Q: The target is a phage head closure protein from Clostridium: MRLKVNPGEFRHPIIIERCSNNEKEVDDDNIPIKRWEVLIEPRAKITNTTGKEFIALLGETSKVTTKFTIRAPRKIKISKKDRILYKDLYYNIKHLNDIMELGILLEIIGEVIE

The starting minibinder is: SNLSEEEKEAMKKFLKDALNETNDIHSESEAALNEEEKEIREEGGGSEEGKEELKEIKKEKFKAEMFFMRRLLKLIQALAALQ

Predicted structure:
């Protein structure tokens, strides 16, 4: 039974970026320059999954993690190689979960880089 | 073999937690689909592309509703069998 409706829970704009590699562009050490380009800019529901929950499972303090829940993109498949920019912080994508395998909600566990 | 009373109570708790989780995910899925529908309508839902996107969301809402109804029924039936 559903007791409440919270319109607009998916209201936090985030940026998901994908790294492209142009082998012809190199730095001074002849290493290919990596470029991060915007893949999509969805609106997300954000829940902090702090180390407290992780400590209860593993007995360790971990880096700050954040759970981003978005409407599953229709034409783009997000992967662990992508990263999230939110409020000037970058997050590595640690886990992706298609909630109940419905193709409606994508749950992303991000670990802050900075 | 038959379940002990302790096993029955543990299973009831698991099923009740599953019911709550299912209802929460149903609500979140509905909110996400409603928000996407709103964005499509604001960006020009009268265009041919917008009309097709709205049809797809309506199909997704119906499919999701059928899935959640079926899952809730199974969970309720399992709880009833334990009582």
């Amino acid at each position: 039974m559903r007791l409440k409706v919270n319109p607009g829970e998916f209201r936090h704009p985030i940026i998901i970026e994908r790294c492209s590699n142009n082998e012809k562009e190199v730095d001074d050490d002849n290493i290919p320059i990596k470029r991060w380009e915007v893949l999509i800019e969805p609106r997300a529901k954000i829940t902090n999954t702090t180390g407290k929950e992780f400590i209860a499972l593993l007995g360790e303090t971990s880096k700050v993690t954040t759970k981003f829940t978005i409407r599953a993109p229709r034409k783009i498949k997000i992967s662990k190689k992508d990263r999230i920019l939110y409020k000037d912080l970058y997050y590595n994508i640690k886990h992706l979960n298609d909630i109940m395998e419905l193709g409606i909600l994508l749950e992303i566990i991000g670990e802050v880089i900075e | 073999s038959n379940l002990s009373e302790e096993e029955k109570e543990a299973m009831k708790k698991f099923l009740k937690d599953a019911l709550n989780e299912t209802n929460d995910i149903h609500s979140e899925s509905e909110a996400a689909l409603n928000e996407e529908e709103k964005e499509i309508r604001e960006e020009g839902g009268g265009s041919e592309e917008g009309k097709e996107e709205l049809k797809e969301i309506k199909k997704e809402k119906f499919k999701a509703e059928m899935f959640f109804m079926r899952r809730l029924l199974k969970l309720i039936q399992a709880l009833a069998a334990l009582q």

A: All structures and binding changes here are computed predictions, not laboratory measurements.

Q: Is p.Glu36Asp + p.Phe68Met in the binder likely to hurt the interaction?

A: Yes, predicted binding falls sharply. In the starting design, binder Glu36 forms salt bridges with target Arg71 and Arg74, while binder Phe68 rests against target Met100 and Leu102. A shorter acid and a lost ring may weaken both patches, but the candidate cannot be placed reliably.

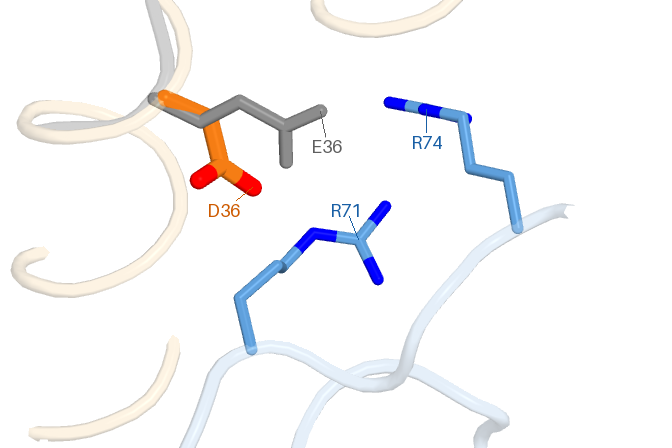
Binder p.Glu36Asp is overlaid on the earlier pose, with the old side chain gray, the new one orange, and target Arg71 and Arg74 blue. The close-ups each come from a single predicted structure, whose polar contacts are dashed; only those that persist from model to model count as bonds in the text.

Q: Keep or toss p.Phe67Leu + p.Arg71His?

A: Toss; modelled binding is much worse. On the binder's second helix, Phe67 covers target Met100 and Leu102, and the binder's own Arg71 also lies against that methionine. Smaller side chains may cover this greasy patch poorly, though no dependable arrangement emerges to show it.

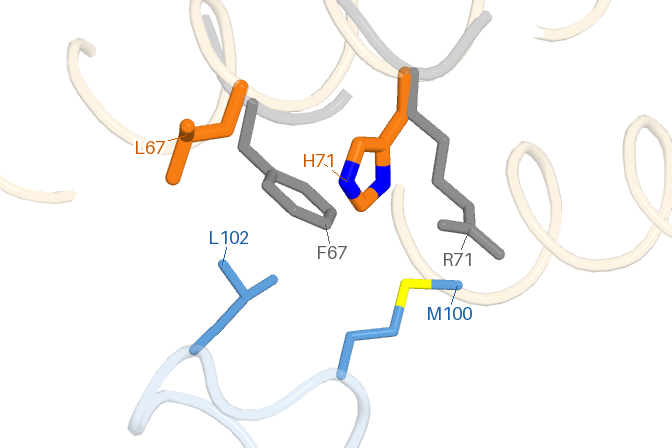
Binder p.Phe67Leu + p.Arg71His is overlaid on the earlier pose beside target Met100 and Leu102.

Q: Judge p.Glu21Arg + p.Ile25Val: does binding drop?

A: No, it is predicted to climb, making this the current lead. On the binder's first helix, Val25 keeps isoleucine's packing against target Ile99 and Met100, which Arg21 now grazes. The binder shifts: its Ser29 meets target Ile104, and its Glu39 takes over from Glu36 and Glu60 in pairing with target Arg71. Neither replacement can be credited alone.

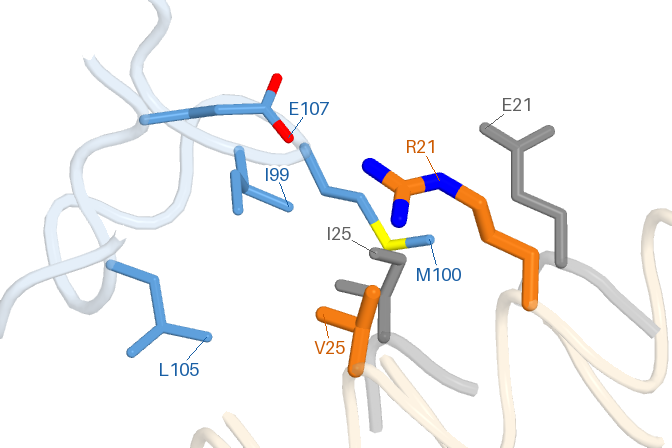
Binder p.Glu21Arg + p.Ile25Val is shown with target Ile99, Met100, Leu105 and Glu107.

Q: Does p.Glu36Gln + p.Phe68Glu favour binding or disfavour it?

A: The prediction strongly disfavours it and leaves the binder's placement uncertain. Binder position 36 loses the charge that pairs with target Arg74, and position 68 puts an acid where a ring meets target Leu102. Either could be costly.

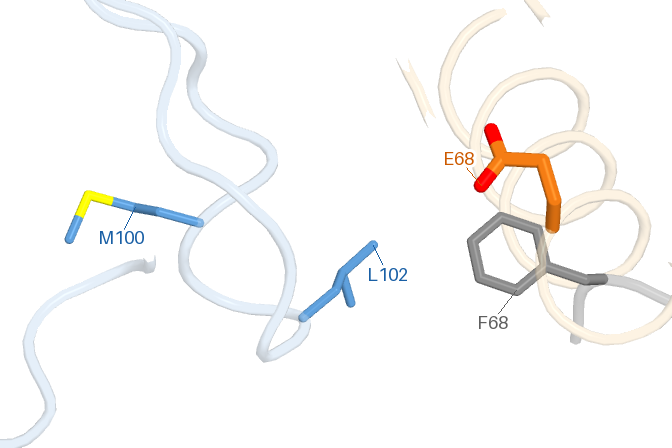
Binder p.Phe68Glu is shown with target Met100 and Leu102.

Q: Would p.Ser29Val + p.Lys55Arg hurt the interaction?

A: No, it is expected to stay about the same, so the current lead stands. Binder Val29 reaches target Leu105 as well as Ile104, and target Arg71 switches from binder Glu39 to Glu36, without evident benefit. Binder position 55 has no lasting contact either way.

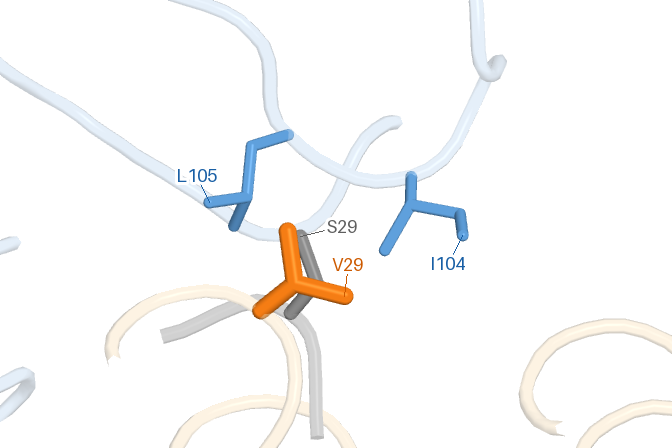
Binder p.Ser29Val is shown with target Ile104 and Leu105.

Q: Keep or toss p.Ser27Ala + p.Glu28Lys?

A: Toss; computed binding worsens greatly, with no settled binding mode. Binder Ser27 has no steady partner, but Glu28 lies against target Phe10 and pairs with target Lys45. Reversing its charge plausibly turns attraction into repulsion.

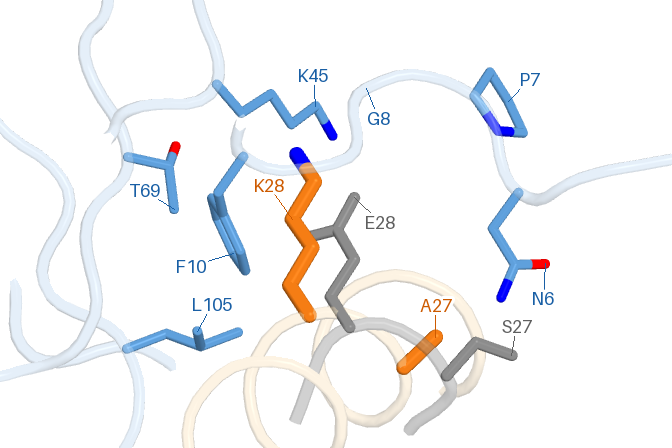
Binder p.Ser27Ala + p.Glu28Lys is overlaid on the earlier pose near target Pro7, Phe10 and Lys45.

Q: Judge p.Asn23Tyr + p.Ala32Val: does binding drop?

A: No, predicted binding rises, and this becomes the current lead. Binder Ala32 touches only target Arg71, whereas Val32 also reaches target Phe10 and Leu105. The binder shifts, and its Glu36 and Glu60 regain target Arg71 from Glu39. Binder position 23 has no steady contact before or after, so fuller packing by valine is the likelier, though unproven, cause.

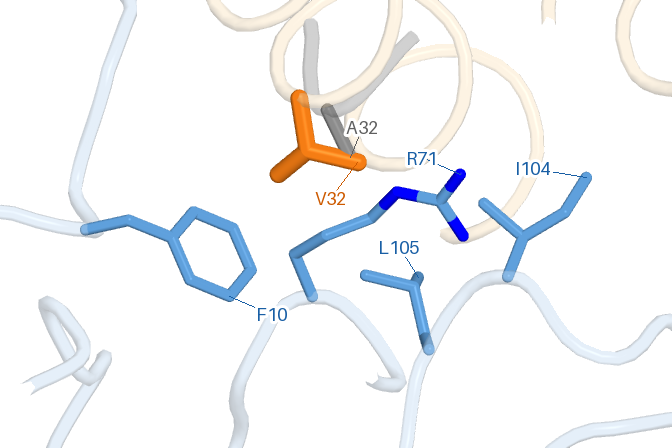
Binder p.Ala32Val is shown with target Phe10, Arg71, Ile104 and Leu105.

Q: Does p.Glu39Arg + p.Phe67Leu favour binding or disfavour it?

A: It heavily disfavours modelled binding, and no reliable complex forms. Binder Glu39 now lacks a steady partner, but arginine there could repel target Arg71. Binder Leu67 features in a second large loss, suggesting that target Met100 and Leu102 prefer the broader ring.

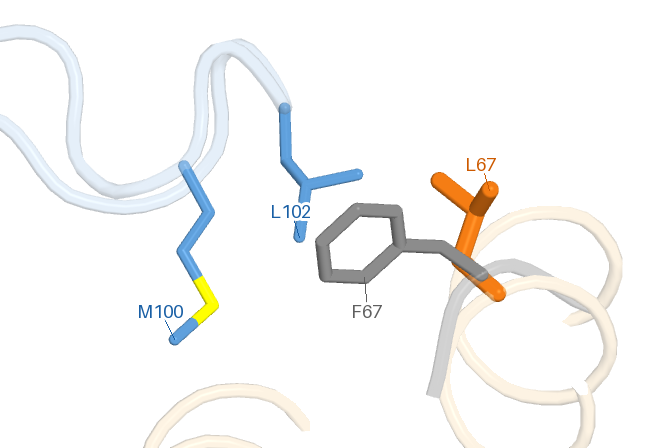
Binder p.Phe67Leu is overlaid on the earlier pose beside target Met100 and Leu102.

Q: Is p.Ala31Tyr + p.Glu60Gln likely to hurt?

A: No, it is predicted to help, and both replacements join the current lead. Where alanine has no steady contact, binder Tyr31 lies against target Pro7 and Phe10 and hydrogen-bonds to the Pro7 backbone. Binder Gln60 trades salt bridges with target Arg71 and Arg74 for hydrogen bonds to target Arg71 and the Gly103 backbone. Binder Glu53 also gains target Lys75, and binder Ile57 meets target Arg74. Either replacement could drive the gain.

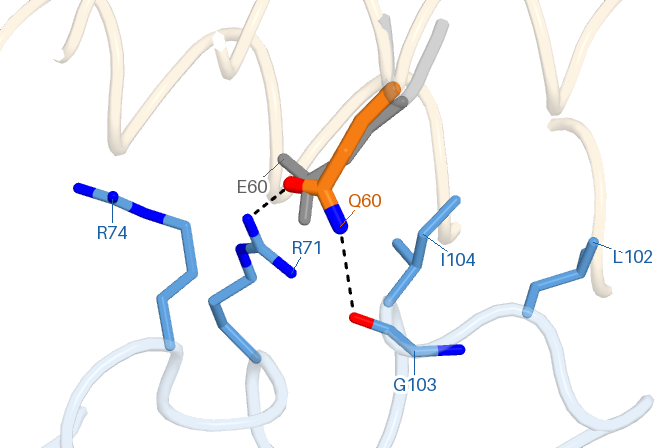
Binder p.Glu60Gln is shown with target Arg71, Arg74 and Gly103.

Q: Keep or toss p.Leu33Val + p.Glu53Asp?

A: Either; computed binding barely moves, so the current lead stays. Binder Val33 still touches target Ile104, while binder Asp53 keeps the bridge to target Lys75 and adds Arg74. Both shorter side chains seem to preserve the chemistry needed.

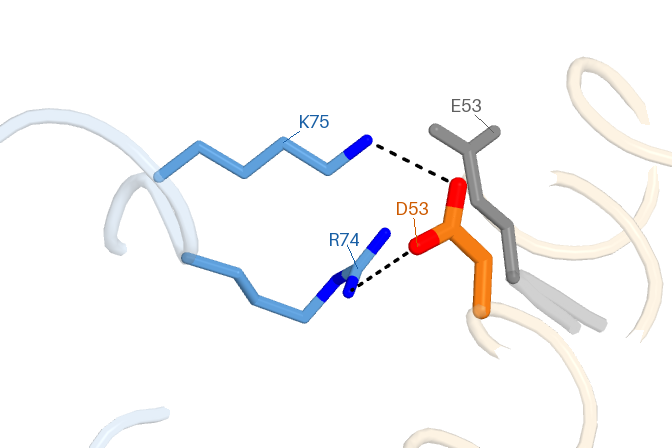
Binder p.Glu53Asp is shown with target Arg74 and Lys75.

Q: Judge p.Glu36Asp + p.Ile57Asp: does binding drop?

A: Yes, it drops in the prediction. Binder Asp36 still bridges target Arg71 and Arg74, while binder Asp57 swaps packing against that Arg74 for a salt bridge. Another charge pair may not repay the lost nonpolar contact, though the shorter acid at 36 could contribute.

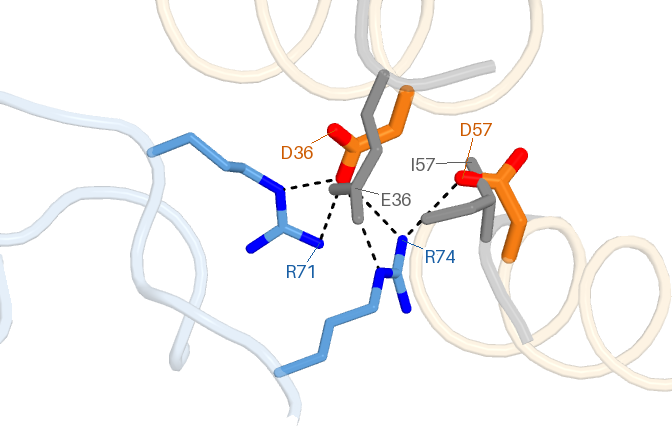
Binder p.Glu36Asp + p.Ile57Asp is shown with target Arg71 and Arg74.

Q: Does p.Glu28Asp + p.Ser29Gln favour binding or disfavour it?

A: It is predicted to disfavour it greatly. Binder Asp28 keeps target Phe10 and Lys45 and adds a hydrogen bond to Asn6, while binder Gln29 reaches target Leu105 besides Ile104. However, binder Tyr31, Glu53 and Ile57 lose their packing or pairing with target Pro7, Lys75 and Arg74, respectively. Local gains apparently come at the expense of the wider fit.

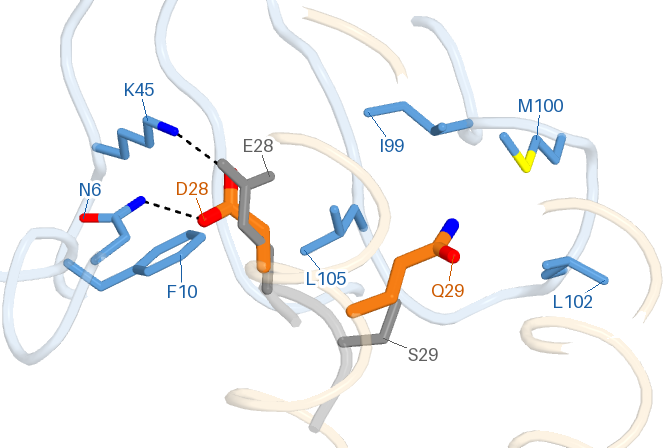
Binder p.Glu28Asp + p.Ser29Gln is shown with target Asn6, Phe10, Lys45 and Leu105.

Q: Would p.Arg21Glu + p.Gln60Arg hurt the interaction?

A: Yes, modelled binding suffers badly, with no trustworthy placement. Arginine replaces the binder's hydrogen-bonding Gln60 beside positively charged target Arg71 and Arg74, and binder position 21 turns acidic near target Glu107. Repulsion is plausible at both sites.

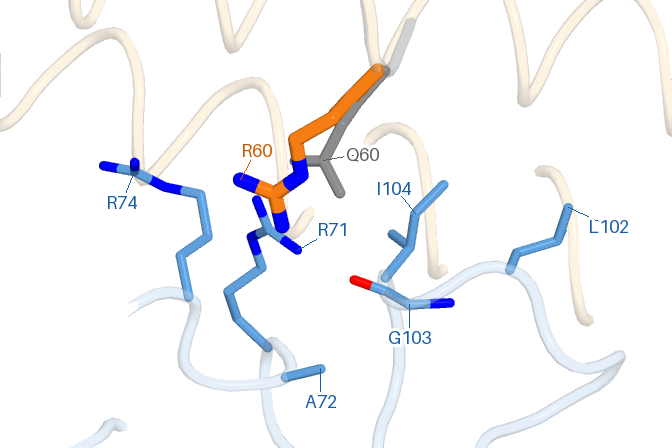
Binder p.Gln60Arg is overlaid on the earlier pose near target Arg71, Arg74 and Gly103.

Q: Keep or toss p.Arg21Ala + p.Val32Ile?

A: Toss; expected binding is far weaker. Binder Ala21 loses arginine's glancing contacts. Binder Ile32 keeps target Phe10 and Arg71 but meets Ile104 instead of Leu105, and binder Phe68 leaves target Leu102. Isoleucine may be too bulky here, though its effect is not isolated.

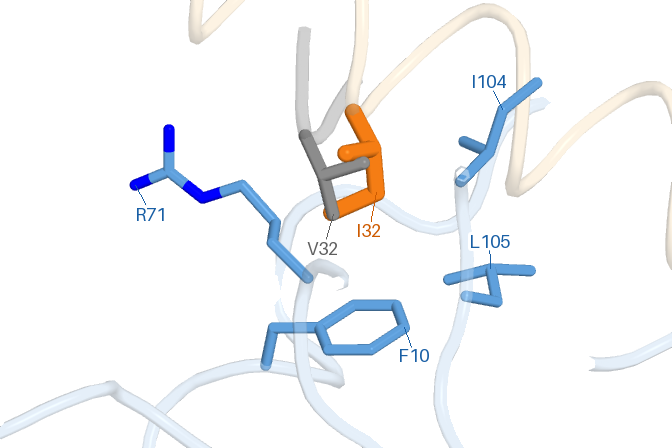
Binder p.Val32Ile is shown with target Phe10, Arg71, Ile104 and Leu105.

Q: Judge p.Asp24Asn + p.Lys74Leu: does binding drop?

A: No, it holds steady in the prediction, and the current lead is unchanged. Binder position 24 merely brushes target Leu3 instead of Lys4, and binder position 74 makes no stable contact with either side chain.

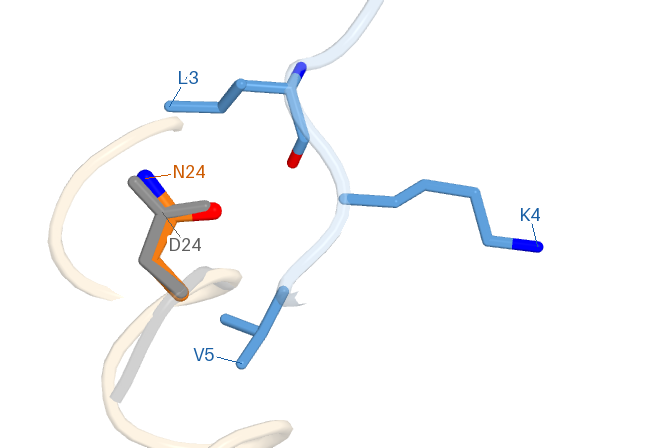
Binder p.Asp24Asn is shown with target Leu3, Lys4 and Val5.

Q: Does p.Ser27Ala + p.Ala64Gln favour binding or disfavour it?

A: It strongly disfavours computed binding. Binder Ala27 gains target Val5, and binder Gln64 presses on target Ile104, which alanine only skims. Yet binder Glu36 and Gln60 lose their polar bonds to target Arg71, which pairs with binder Glu39 instead, and binder Ile57 leaves target Arg74. Extra bulk at 64 may disturb this network.

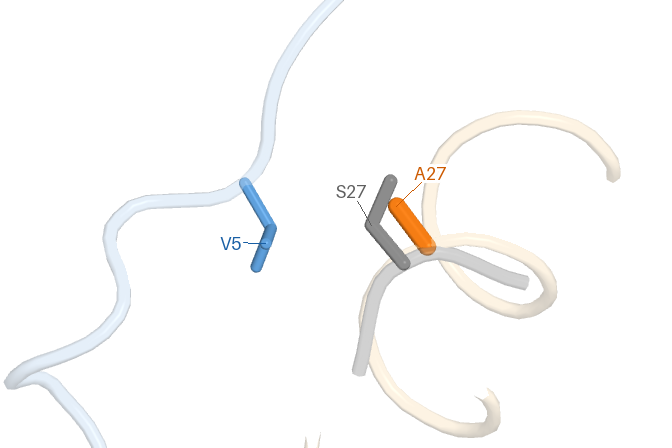
Binder p.Ser27Ala is shown with target Val5.

Q: Is p.Glu28Ile + p.Ser29Lys likely to hurt?

A: Yes, the predicted loss is large, and the binder's position is unresolved. Binder Ile28 cannot form glutamate's salt bridge with target Lys45, and binder Lys29 brings a long, charged side chain to where serine meets nonpolar target Ile104. Both could matter.

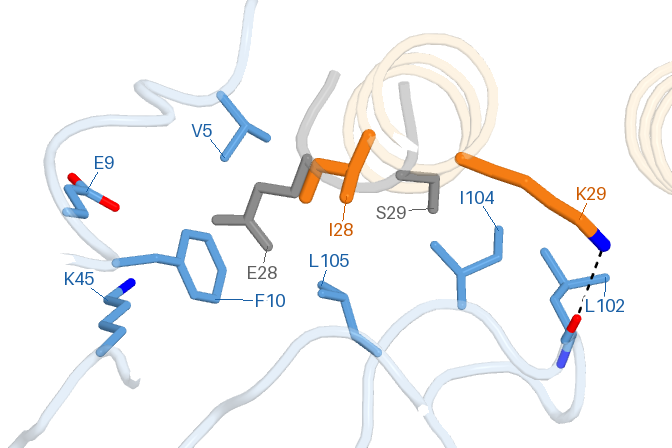
Binder p.Glu28Ile + p.Ser29Lys is shown with target Phe10, Lys45 and Ile104.

Q: Keep or toss p.Thr22Ile + p.Glu28Asp?

A: Either; modelled binding is about equal, so the current lead remains. Binder Ile22 settles against target Met100, which threonine only grazes, while binder Arg71 loses that contact. Binder Asp28 retains target Phe10 and Lys45. This points to Gln29 as the problem in the earlier Asp28 candidate, unless Ile22 is compensating here.

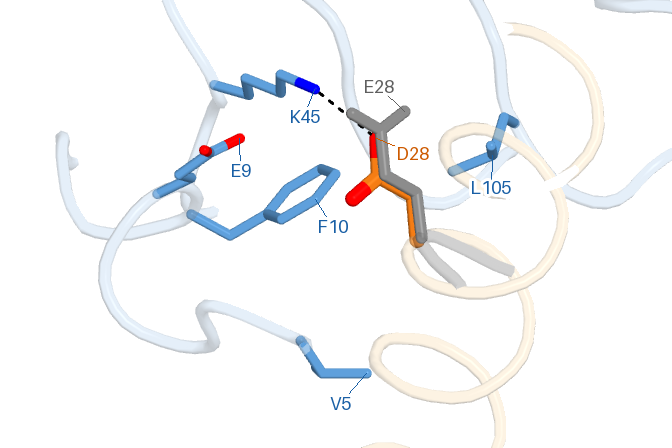
Binder p.Glu28Asp is shown with target Glu9, Phe10, Lys45 and Leu105.

Q: Judge p.Glu28Tyr + p.Glu36Thr: does binding drop?

A: Yes, it is predicted to drop steeply, leaving no convincing complex. The binder loses the acid facing target Lys45 and the one facing target Arg71 and Arg74, probably removing two electrostatic anchors at once.

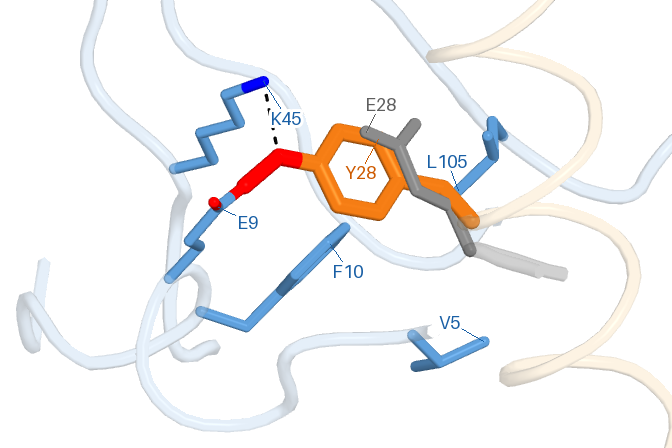
Binder p.Glu28Tyr is shown with target Glu9, Phe10 and Lys45.

Q: Which design comes out best overall?

A: The one carrying p.Glu21Arg + p.Asn23Tyr + p.Ile25Val + p.Ala31Tyr + p.Ala32Val + p.Glu60Gln. Its predicted binding is far better than the starting design's, and its interface is modelled with confidence.

Its sequence is: SNLSEEEKEAMKKFLKDALNRTYDVHSESEYVLNEEEKEIREEGGGSEEGKEELKEIKKQKFKAEMFFMRRLLKLIQALAALQ

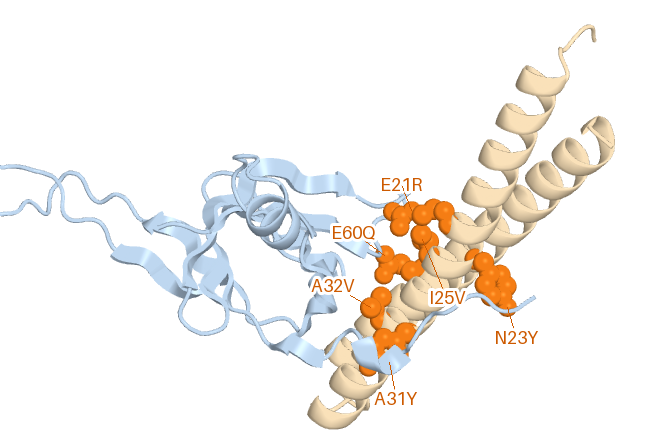
The final complex shows the target in pale blue and the binder in pale orange, with side chains that differ from the start as orange spheres.

Q: What does this target want from a binder?

A: The predictions favour nonpolar packing flanked by acids, although paired replacements leave individual roles inferred. On the binder's first helix, Val25 covers target Ile99 and Met100, Tyr31 and Val32 share target Phe10, and Ser29 and Leu33 meet target Ile104, with valine tolerated at either. Binder Tyr23 also touches target Arg2 in the final model. On the second helix, aromatic Phe67 and Phe68, with the binder's Arg71, cover the target's Met100 and Leu102 patch.

Acids are favoured at binder 28, 36 and 53, facing target Lys45, the Arg71 and Arg74 pair, and Lys75, respectively. Beside those arginines, nonpolar Ile57 and hydrogen-bonding Gln60 suit the binder well.

The predictions argue against removing the acids at binder 28 and 36, replacing either phenylalanine at 67 and 68, putting positive charge at 39 or 60, placing long side chains at 29 or 64, and going larger than valine at 32. A new contact seems worthwhile only if the rest of the fit survives it.